The surface covered in this run belongs to an ABM domain-containing protein from Pseudomonadota, and combines a helical face with neighbouring strand residues. The binder was a nanobody. All structures and effects on binding came from computational prediction, not laboratory measurement.

Target sequence: MRGLRPTPHIKEGDMSAVDLIVVLQASEGRSEQLRDTLEALREASLQEPGCLDYRIAQGHLSANHFFLLERWTDAEALFQHEHTPHFLEGVARVQACCKSIDIQPVTWLPE

Starting nanobody: QVQLQESGGGLVQPGGSLRLSCAASGTTLPIFEMGWYRQAPGKERELVASITYSGSARYAESVEGRFTISRDNVKNTLYLQMNSLKPEDTAMYYCRDEISGSWGQGTQVTVSS

Folding the sequences together gives this model.
């Protein structure tokens, strides 16, 4: 009988997850448009099988700053996301609203 | 407006190598996906390889294993390393911003003995 003593086993897939932090700065007067676009992107992205997390934060010190926290199952999942209609349409709108976009692949440190 | 400028084309013997570059300017925003296309005389322009901002690459079957697409996001530059070149690879090569649809002017690659 197995399973009475759980052995923590982290699958190779968990080590392959792709984490992104995206920092966006809206152009003057475009914060509401950016927020609406990011919310639409989140709604659609969360329906993708490969999307593990997609959260949006607005800056406390500057309301023109937005932060996306994204987690994808693996690099293939991110590739599929980047070719969806909602991504292609959303990116065009995001680029029209922003004066800067910084995309950072990251590793979350242990809690 | 994104502006794209290719370089690195030339004349090379079969089996040789070339590295193409495509410098992007006119924007400070990320170019989320870029691609290399080629057009041989009398043929339609075809996708050779594409790469996302995150580095995920895809290749046409005819070049897989011989060509490598890469990008430098700091320099905003796209590359195509072409190895084991064949006469069939002779074409004008273009880079493209897949999001905006902008094209470069092209650089000629000729593979001939």
């Amino acid at each position: 009988m197995r399973g009475l003593r759980p052995t923590p086993h982290i699958k190779e897939g968990d080590m392959s997850a792709v984490d992104l932090i995206v920092v966006l700065q809206a152009s003057e007067g475009r914060s509401e448009q950016l927020r609406d676009t990011l919310e639409a992107l989140r709604e659609a992205s969360l329906q993708e099988p490969g999307c593990l997390d997609y959260r949006i934060a607005q800056g406390h010190l500057s309301a023109n700053h937005f932060f996306l926290l994204e987690r994808w199952t693996d690099a293939e999942a991110l590739f599929q996301h980047e070719h969806t209609p909602h991504f292609l349409e959303g990116v065009a709108r995001v680029q029209a609203c922003c004066k800067s976009i910084d995309i950072q692949p990251v590793t979350w440190l242990p809690e | 407006q994104v502006q794209l400028q290719e370089s690195g084309g030339g004349l090379v013997q079969p089996g040789g190598s070339l590295r193409l570059s495509c410098a992007a300017s006119g924007t400070t925003l990320p170019i989320f996906e870029m691609g290399w296309y080629r057009q041989a005389p009398g043929k339609e322009r075809e996708l050779v390889a594409s790469i996302t901002y995150s580095g995920s690459a895809r290749y046409a079957e005819s070049v897989e294993g011989r060509f490598t697409i890469s990008r430098d996001n700091v320099k905003n530059t796209l590359y195509l390393q072409m190895n084991s070149l064949k006469p069939e690879d002779t074409a004008m090569y273009y880079c493209r911003d897949e999001i905006s649809g902008s094209w470069g002017q092209g650089t000629q690659v000729t593979v001939s003995s």

Residues are numbered sequentially along each chain, without an antibody scheme. Initially, CDR1 lay against the target's His83, Phe87, Val91, Gln95 and the stretch from Ser100 to Ile103, while CDR2 met its Phe79, Glu82 and Ile103. Each mutant was built on, and compared with, the best design so far, called the template.

## L29K

Leu29 in CDR1 packed against the target's Gln95, Ser100 and Ile101. Applied to this binder, L29K was predicted to be detrimental, and it was dropped. The mutant had no reliable pose. In this version of the loop, lysine may have replaced leucine's packing poorly.

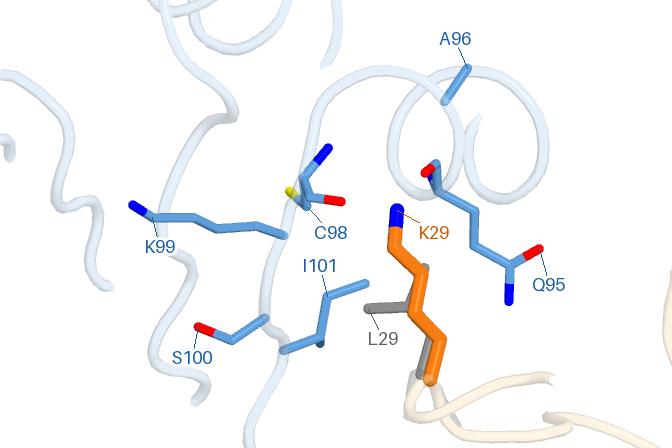
L29K laid onto the template's pose near target Gln95, Ser100 and Ile101, with the old side chain gray, the new one orange and target residues blue. Throughout, dashed lines are the polar contacts of just the one model drawn; a bond that most other predictions lack is treated as absent in the text.

## Y53F+R58K+S100D

In CDR2, Tyr53 touched the target's Ile103 and Arg58 its Phe79; the binder's Ser100, in CDR3, had no steady partner. In the predictions, these mutations appeared to compromise binding, so the template stayed. No dependable pose emerged, leaving the lost hydroxyl, lost guanidinium and added negative charge all under suspicion.

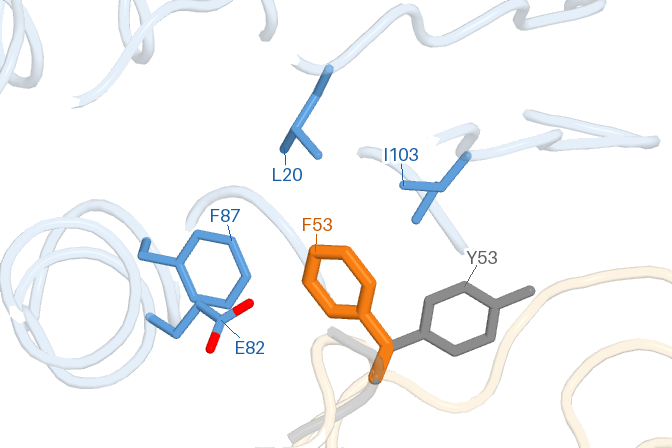
Y53F with target Leu20, Glu82, Phe87 and Ile103.

## T28N+F32L+Y53Q

In CDR1, Thr28 grazed the target's Lys99, and Phe32 lay against its Phe87, Val91, Gln95 and Ile103, the last shared with the binder's Tyr53. Under these mutations, predicted binding was better, and the mutant became the template.

The pose shifted. Asn28 still grazed target Lys99, Leu32 kept only Val91, and Gln53 retained Ile103. The binder's Leu47 and Ser54 reached target Leu4 and Leu20, respectively, while its Glu33 lost packing on His83. Removing two aromatic rings may have let the nanobody settle differently.

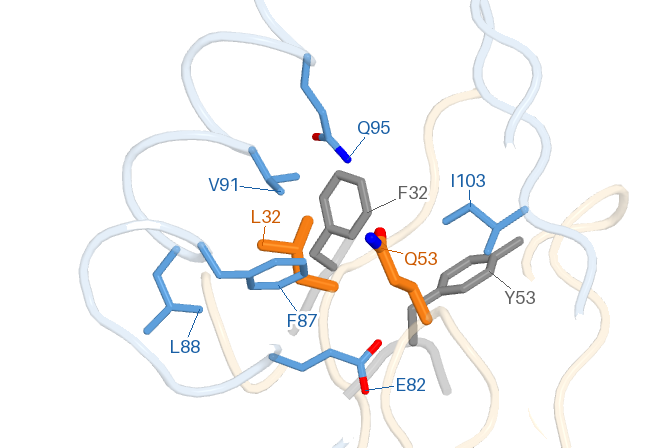
F32L and Y53Q with target Phe87, Val91, Gln95 and Ile103.

## P30F+L32Q+Y59H

Pro30 in CDR1 made a backbone hydrogen bond to the target's Gln95 and packed on its Ile101 and Ile103. Leu32 touched target Val91, and Tyr59 in CDR2 touched His9. The mutant's modelled grip was far looser than before, and it was discarded. It lacked a credible pose; a polar amide beside the target's valine was one possible cost.

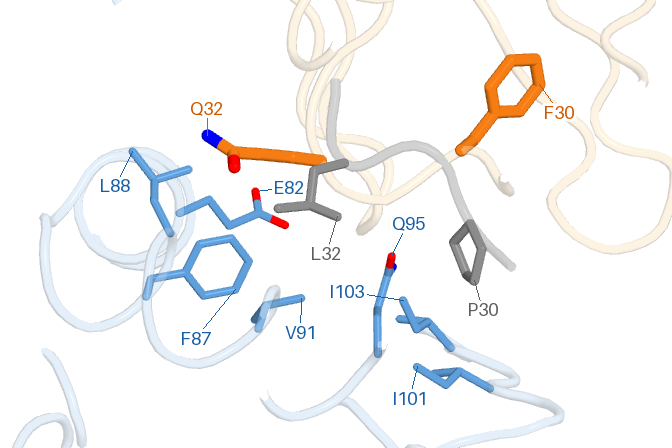
L32Q and P30F laid onto the template's pose near target Val91, Gln95, Ile101 and Ile103.

## N28F+L29I+R58N

Asn28 skimmed the target's Lys99, and Leu29 lay on its Gln95, Ser100 and Ile101. Arg58 now packed on target Leu4, Pro8 and Phe79 and formed a salt bridge with Glu76. This combination was predicted to be highly detrimental and was rejected. No pose was trustworthy, but asparagine, short and neutral, could hardly have done both of arginine's jobs.

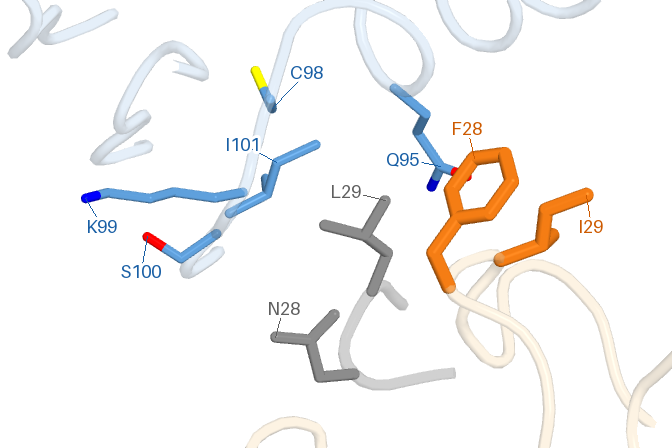
L29I and N28F laid onto the template's pose near target Gln95, Lys99, Ser100 and Ile101.

## P30L+S56G

Pro30 sat against the target's Gln95, Ile101 and Ile103, while Ser56 in CDR2 touched its Phe79 and hydrogen-bonded to Glu82. The pair appeared to compromise computed binding severely and was not kept. The binder found no settled position. Both mutations free the backbone, and glycine also removes a hydroxyl, so looser loops might have contributed.

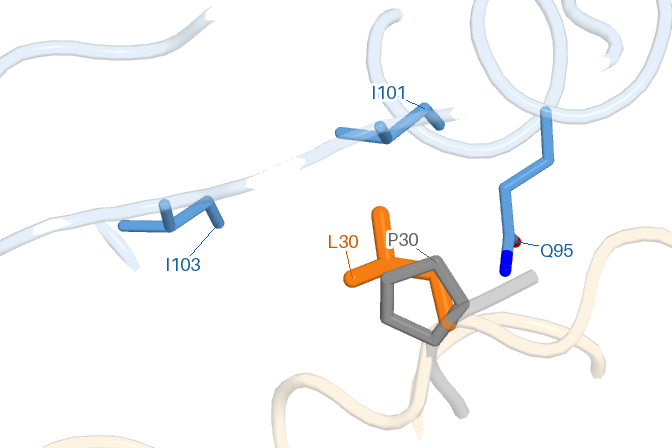
P30L with target Gln95, Ile101 and Ile103.

## P30L+A57T

The same replacement of Pro30, beside the target's Gln95, was paired with one at Ala57, a CDR2 residue without steady target contact. Predicted binding was much worse, and the template stood. Again there was no reliable pose. The shared mutation cast suspicion on P30L in this background, although it had not been tested alone.

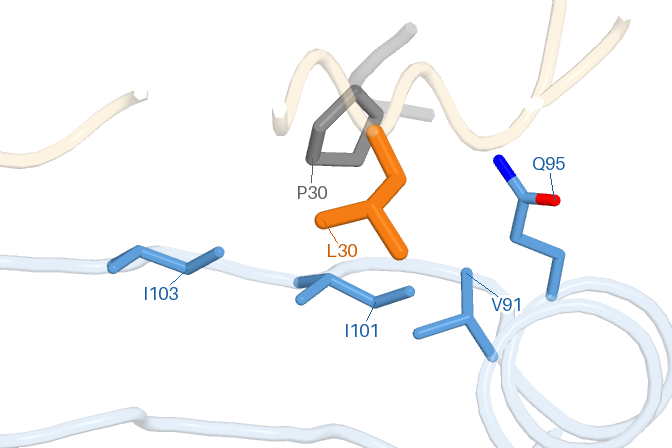
P30L with target Val91, Gln95, Ile101 and Ile103.

## N28D+P30F+Q53L

Asn28 lay at the edge of the target's Lys99, Pro30 on its Gln95, Ile101 and Ile103, and Gln53 on Ile103. This mutant's predicted grip was looser, so it was set aside.

Asp28 brushed target Gln95, Phe30 kept the backbone bond and packed on Val91, Gln95 and Ile101, and Leu53 stayed on Ile103. The binder's Ser54, however, left target Leu20. The bulky ring may have been accommodated at CDR2's expense.

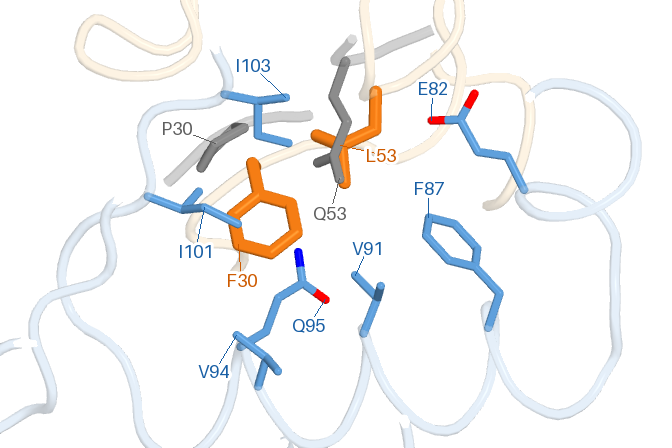
P30F and Q53L with target Val91, Gln95, Ile101 and Ile103.

## L29K+L32P+M34L

Leu29 packed on the target's Gln95, Ser100 and Ile101, and Leu32 on its Val91; Met34, also in CDR1, had no steady contact. Together, these mutations were predicted to be beneficial, and all were carried forward.

Lys29 hydrogen-bonded to the backbone of target Gln95 and Cys98 while packing on Gln95 and Ile101. Pro32 kept target Val91, Leu34 stayed off the interface, and the binder's Leu47 lost Leu4. Since L29K alone had fared worse on the starting design, context evidently mattered: proline may have shaped the loop so that the lysine's amine could reach backbone carbonyls.

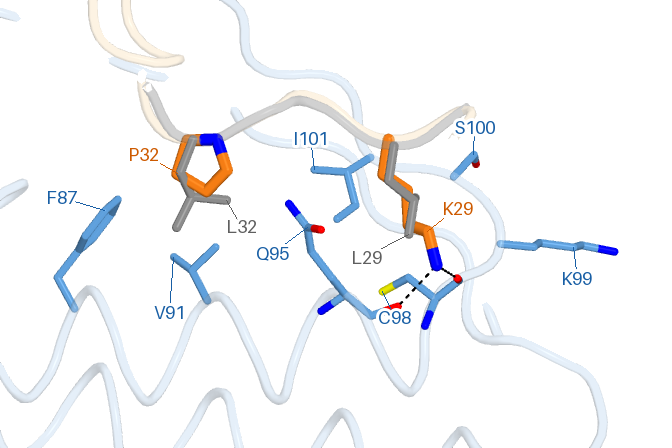
L29K and L32P with target Val91, Gln95, Cys98 and Ile101.

## S54I+Y59E

Ser54 in CDR2 packed on the target's Leu20 and hydrogen-bonded to Glu82 through both backbone and side chain. Tyr59 only skimmed target Pro6 and Thr7. The pair appeared to weaken predicted binding greatly and was dropped. No convincing pose remained. Isoleucine adds branched bulk and cannot replace the hydroxyl's bond, though the new glutamate may also have hurt.

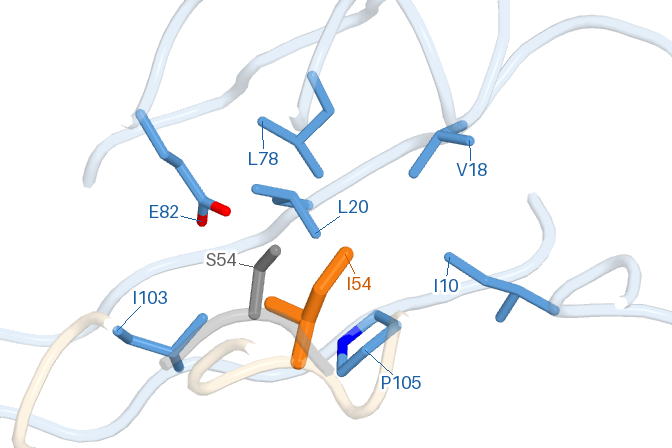
S54I with target Leu20, Leu78, Glu82 and Ile103.

## P30L+Q53L

Pro30 still bonded to the target's Gln95 and touched its Ile101 and Ile103, and Gln53 rested on Ile103. Under this pair, modelled binding was better, making it the new template.

The pose moved. Leu53 packed on target Phe87, Val91 and Ile103 and made a backbone hydrogen bond to Glu82. Leu30 kept only its backbone bond to target Gln95, and Lys29 lost its bond to Cys98. Leucine at 53 plausibly suited this hydrophobic cluster better than an amide did. Both mutations had appeared in losing mutants, so the benefit probably depended on their pairing or the remodelled CDR1.

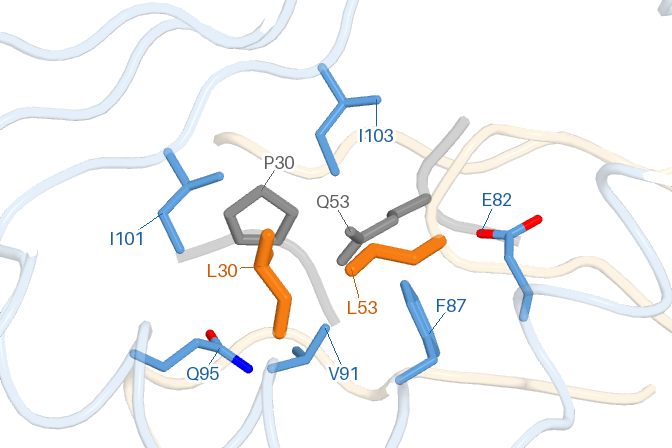
Q53L and P30L with target Glu82, Phe87, Val91, Gln95 and Ile103.

## P32S+A57T+R58Y

Pro32 now lay on the target's Leu88, and Ala57 had no steady partner. Arg58 packed on target Leu4, Pro6 and Phe79 and paired with Glu76. The mutant's computed grip was far looser, and it was rejected.

In a shifted pose, Tyr58 touched only target Pro6, Ser32 bonded to the backbone of Glu82, and Thr57 remained unengaged. The binder's Glu33 gained a salt bridge to target Arg5 and its Ile99 reached Leu88, but Lys29 left Gln95 and Leu53 lost its bond to Glu82. The new contacts apparently could not make up for the lost anchors.

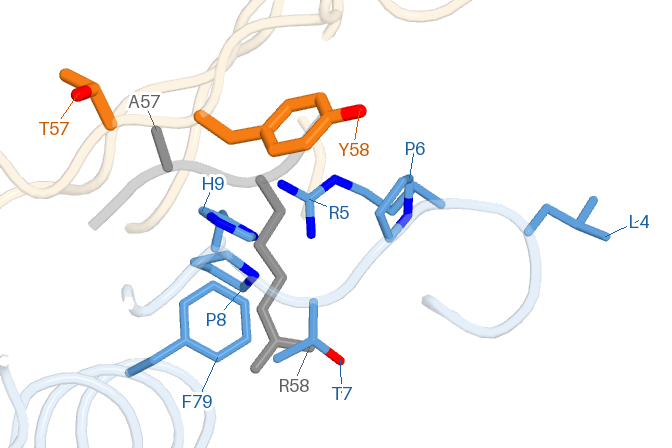
R58Y and A57T with target Leu4, Arg5, Pro6 and Phe79.

## S54E

Ser54 sat against the target's Leu20, doubly hydrogen-bonded to its Glu82. On its own, S54E was predicted to be detrimental, and serine was retained.

Glu54 kept the backbone bond and packed on target Leu20, Leu78, Glu82 and Ile103. The binder's Ser56 gained contacts with target Phe79 and Glu82, while Glu33 lost packing on His83. But the new carboxylate lay close to the target's Glu70 and Glu82, and repulsion, with the loss of the hydroxyl's bond, probably outweighed the extra packing.

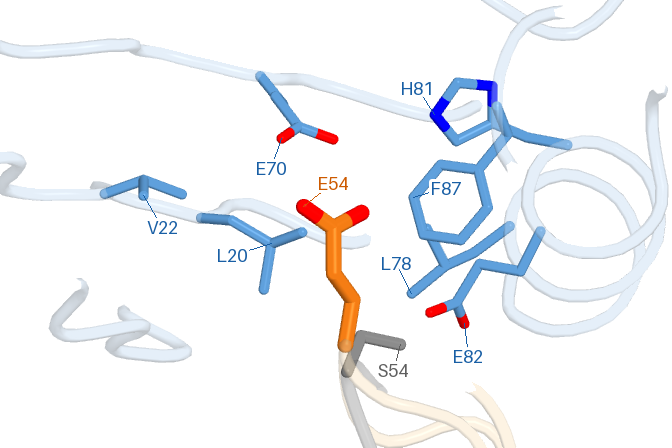
S54E with target Leu20, Glu70, Leu78 and Glu82.

## E33I

Glu33 in CDR1 packed against and hydrogen-bonded to the target's His83. In the predictions, E33I appeared to boost binding, and it entered the template.

Ile33 kept the packing without the hydrogen bond, while the binder's Ser56 gained target Phe79 and its CDR3 residue Ile99 gained Leu88. This single mutation suggested that nonpolar contact with the histidine ring served better than a carboxylate, which is costly to strip of water.

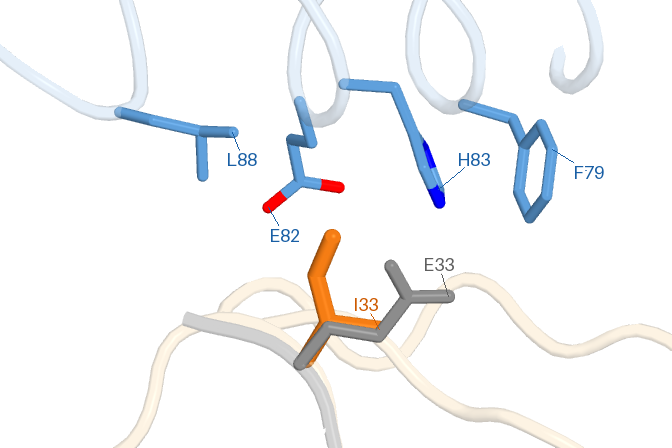
E33I with target Phe79, Glu82, His83 and Leu88.

## K29L+L30K+I33E

Lys29 packed on the target's Gln95, Leu30 bonded to it through the backbone, and Ile33 lay on His83. With these mutations, predicted binding was worse, so none was kept.

Leu29 and Lys30 preserved the contacts with target Gln95, and Lys30 added Ile101. Glu33 regained its bond to target His83 and formed a salt bridge with Arg5. However, the binder's Leu53 lost target Phe87 and Val91, and Ser56 lost Phe79. Hydrophobic packing seemed to matter more than the added charge pair.

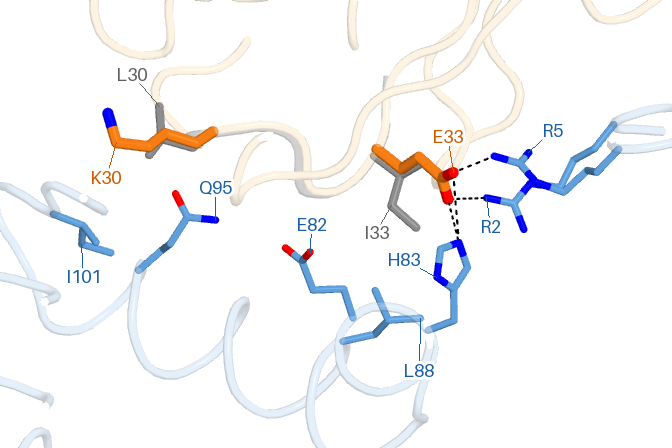
I33E and L30K with target Arg5, His83, Gln95 and Ile101.

## T52P+S54L+R58L

In CDR2, Thr52 and Ser54 both hydrogen-bonded to the target's Glu82, packing on its Phe79 and Leu20, respectively. Arg58 spanned target Leu4, Arg5, Pro6 and Phe79 and paired with Glu76. The mutant's expected grip was far looser, and the template stayed. No reliable pose was found, plausibly because two hydroxyls and a positive charge facing the target's acids vanished together.

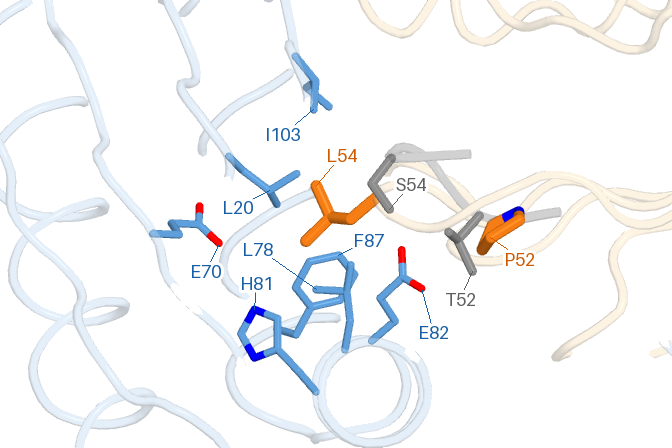
S54L and T52P with target Leu20, Leu78, Glu82 and Ile103.

## I33M+L53Y

Ile33 touched the target's His83, while Leu53 packed on its Phe87, Val91 and Ile103 and made a backbone bond to Glu82. This pair was predicted to be strongly detrimental and was discarded. Without a dependable pose the cause stayed uncertain; tyrosine, although the original residue, may have been too large for the rearranged interface.

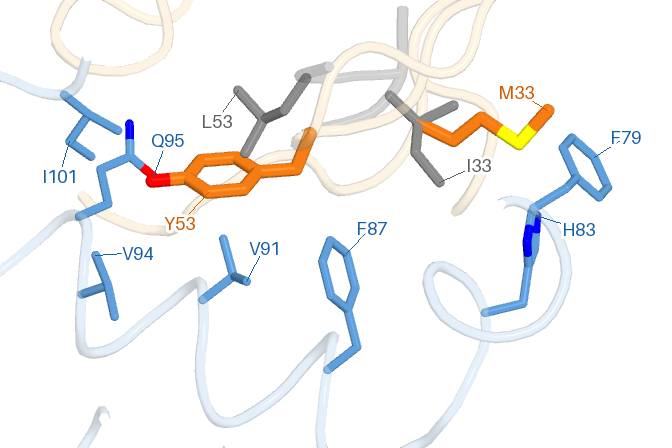
L53Y and I33M with target His83, Phe87 and Val91.

## What this target wants from a binder

The best design overall was the template reached with E33I, carrying T28N+L29K+P30L+F32P+E33I+M34L+Y53L relative to the start. It had a confidently modelled interface and was predicted to bind far better than the starting nanobody.

Final nanobody: QVQLQESGGGLVQPGGSLRLSCAASGTNKLIPILGWYRQAPGKERELVASITLSGSARYAESVEGRFTISRDNVKNTLYLQMNSLKPEDTAMYYCRDEISGSWGQGTQVTVSS

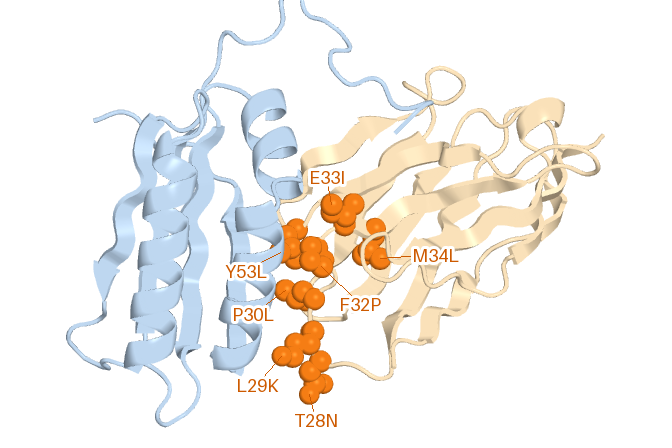
The final complex, with the target pale blue, the binder pale orange and side chains that differ from the start as orange spheres.

The predictions favored a CDR2 with small hydroxyl residues, Thr52 and Ser54, bonding to the target's Glu82, and an aliphatic Leu53 against its Phe87, Val91 and Ile103. Ser56 packed on target Phe79, and the long, positive Arg58 linked Glu76 and Phe79 to the target's N-terminal loop, which the framework's Leu47, Glu61 and Glu64 also touched.

In CDR1, they favored nonpolar Ile33 on the target's His83 and compact Pro32 on its Leu88, alongside Ile99 from CDR3. Lys29 and the backbone of Leu30 held target Gln95, although both choices depended on the surrounding sequence.

The clearest things to avoid were acids at binder positions 33 and 54, each supported by a single-mutation comparison. Every mutant that replaced Arg58, enlarged Ser54, or introduced an aromatic ring at 30 or 53 also fared worse, though mostly in combinations that left individual blame uncertain. Extra contacts were a poor guide when they came with like charges nearby or with the loss of CDR2's existing hold on the target.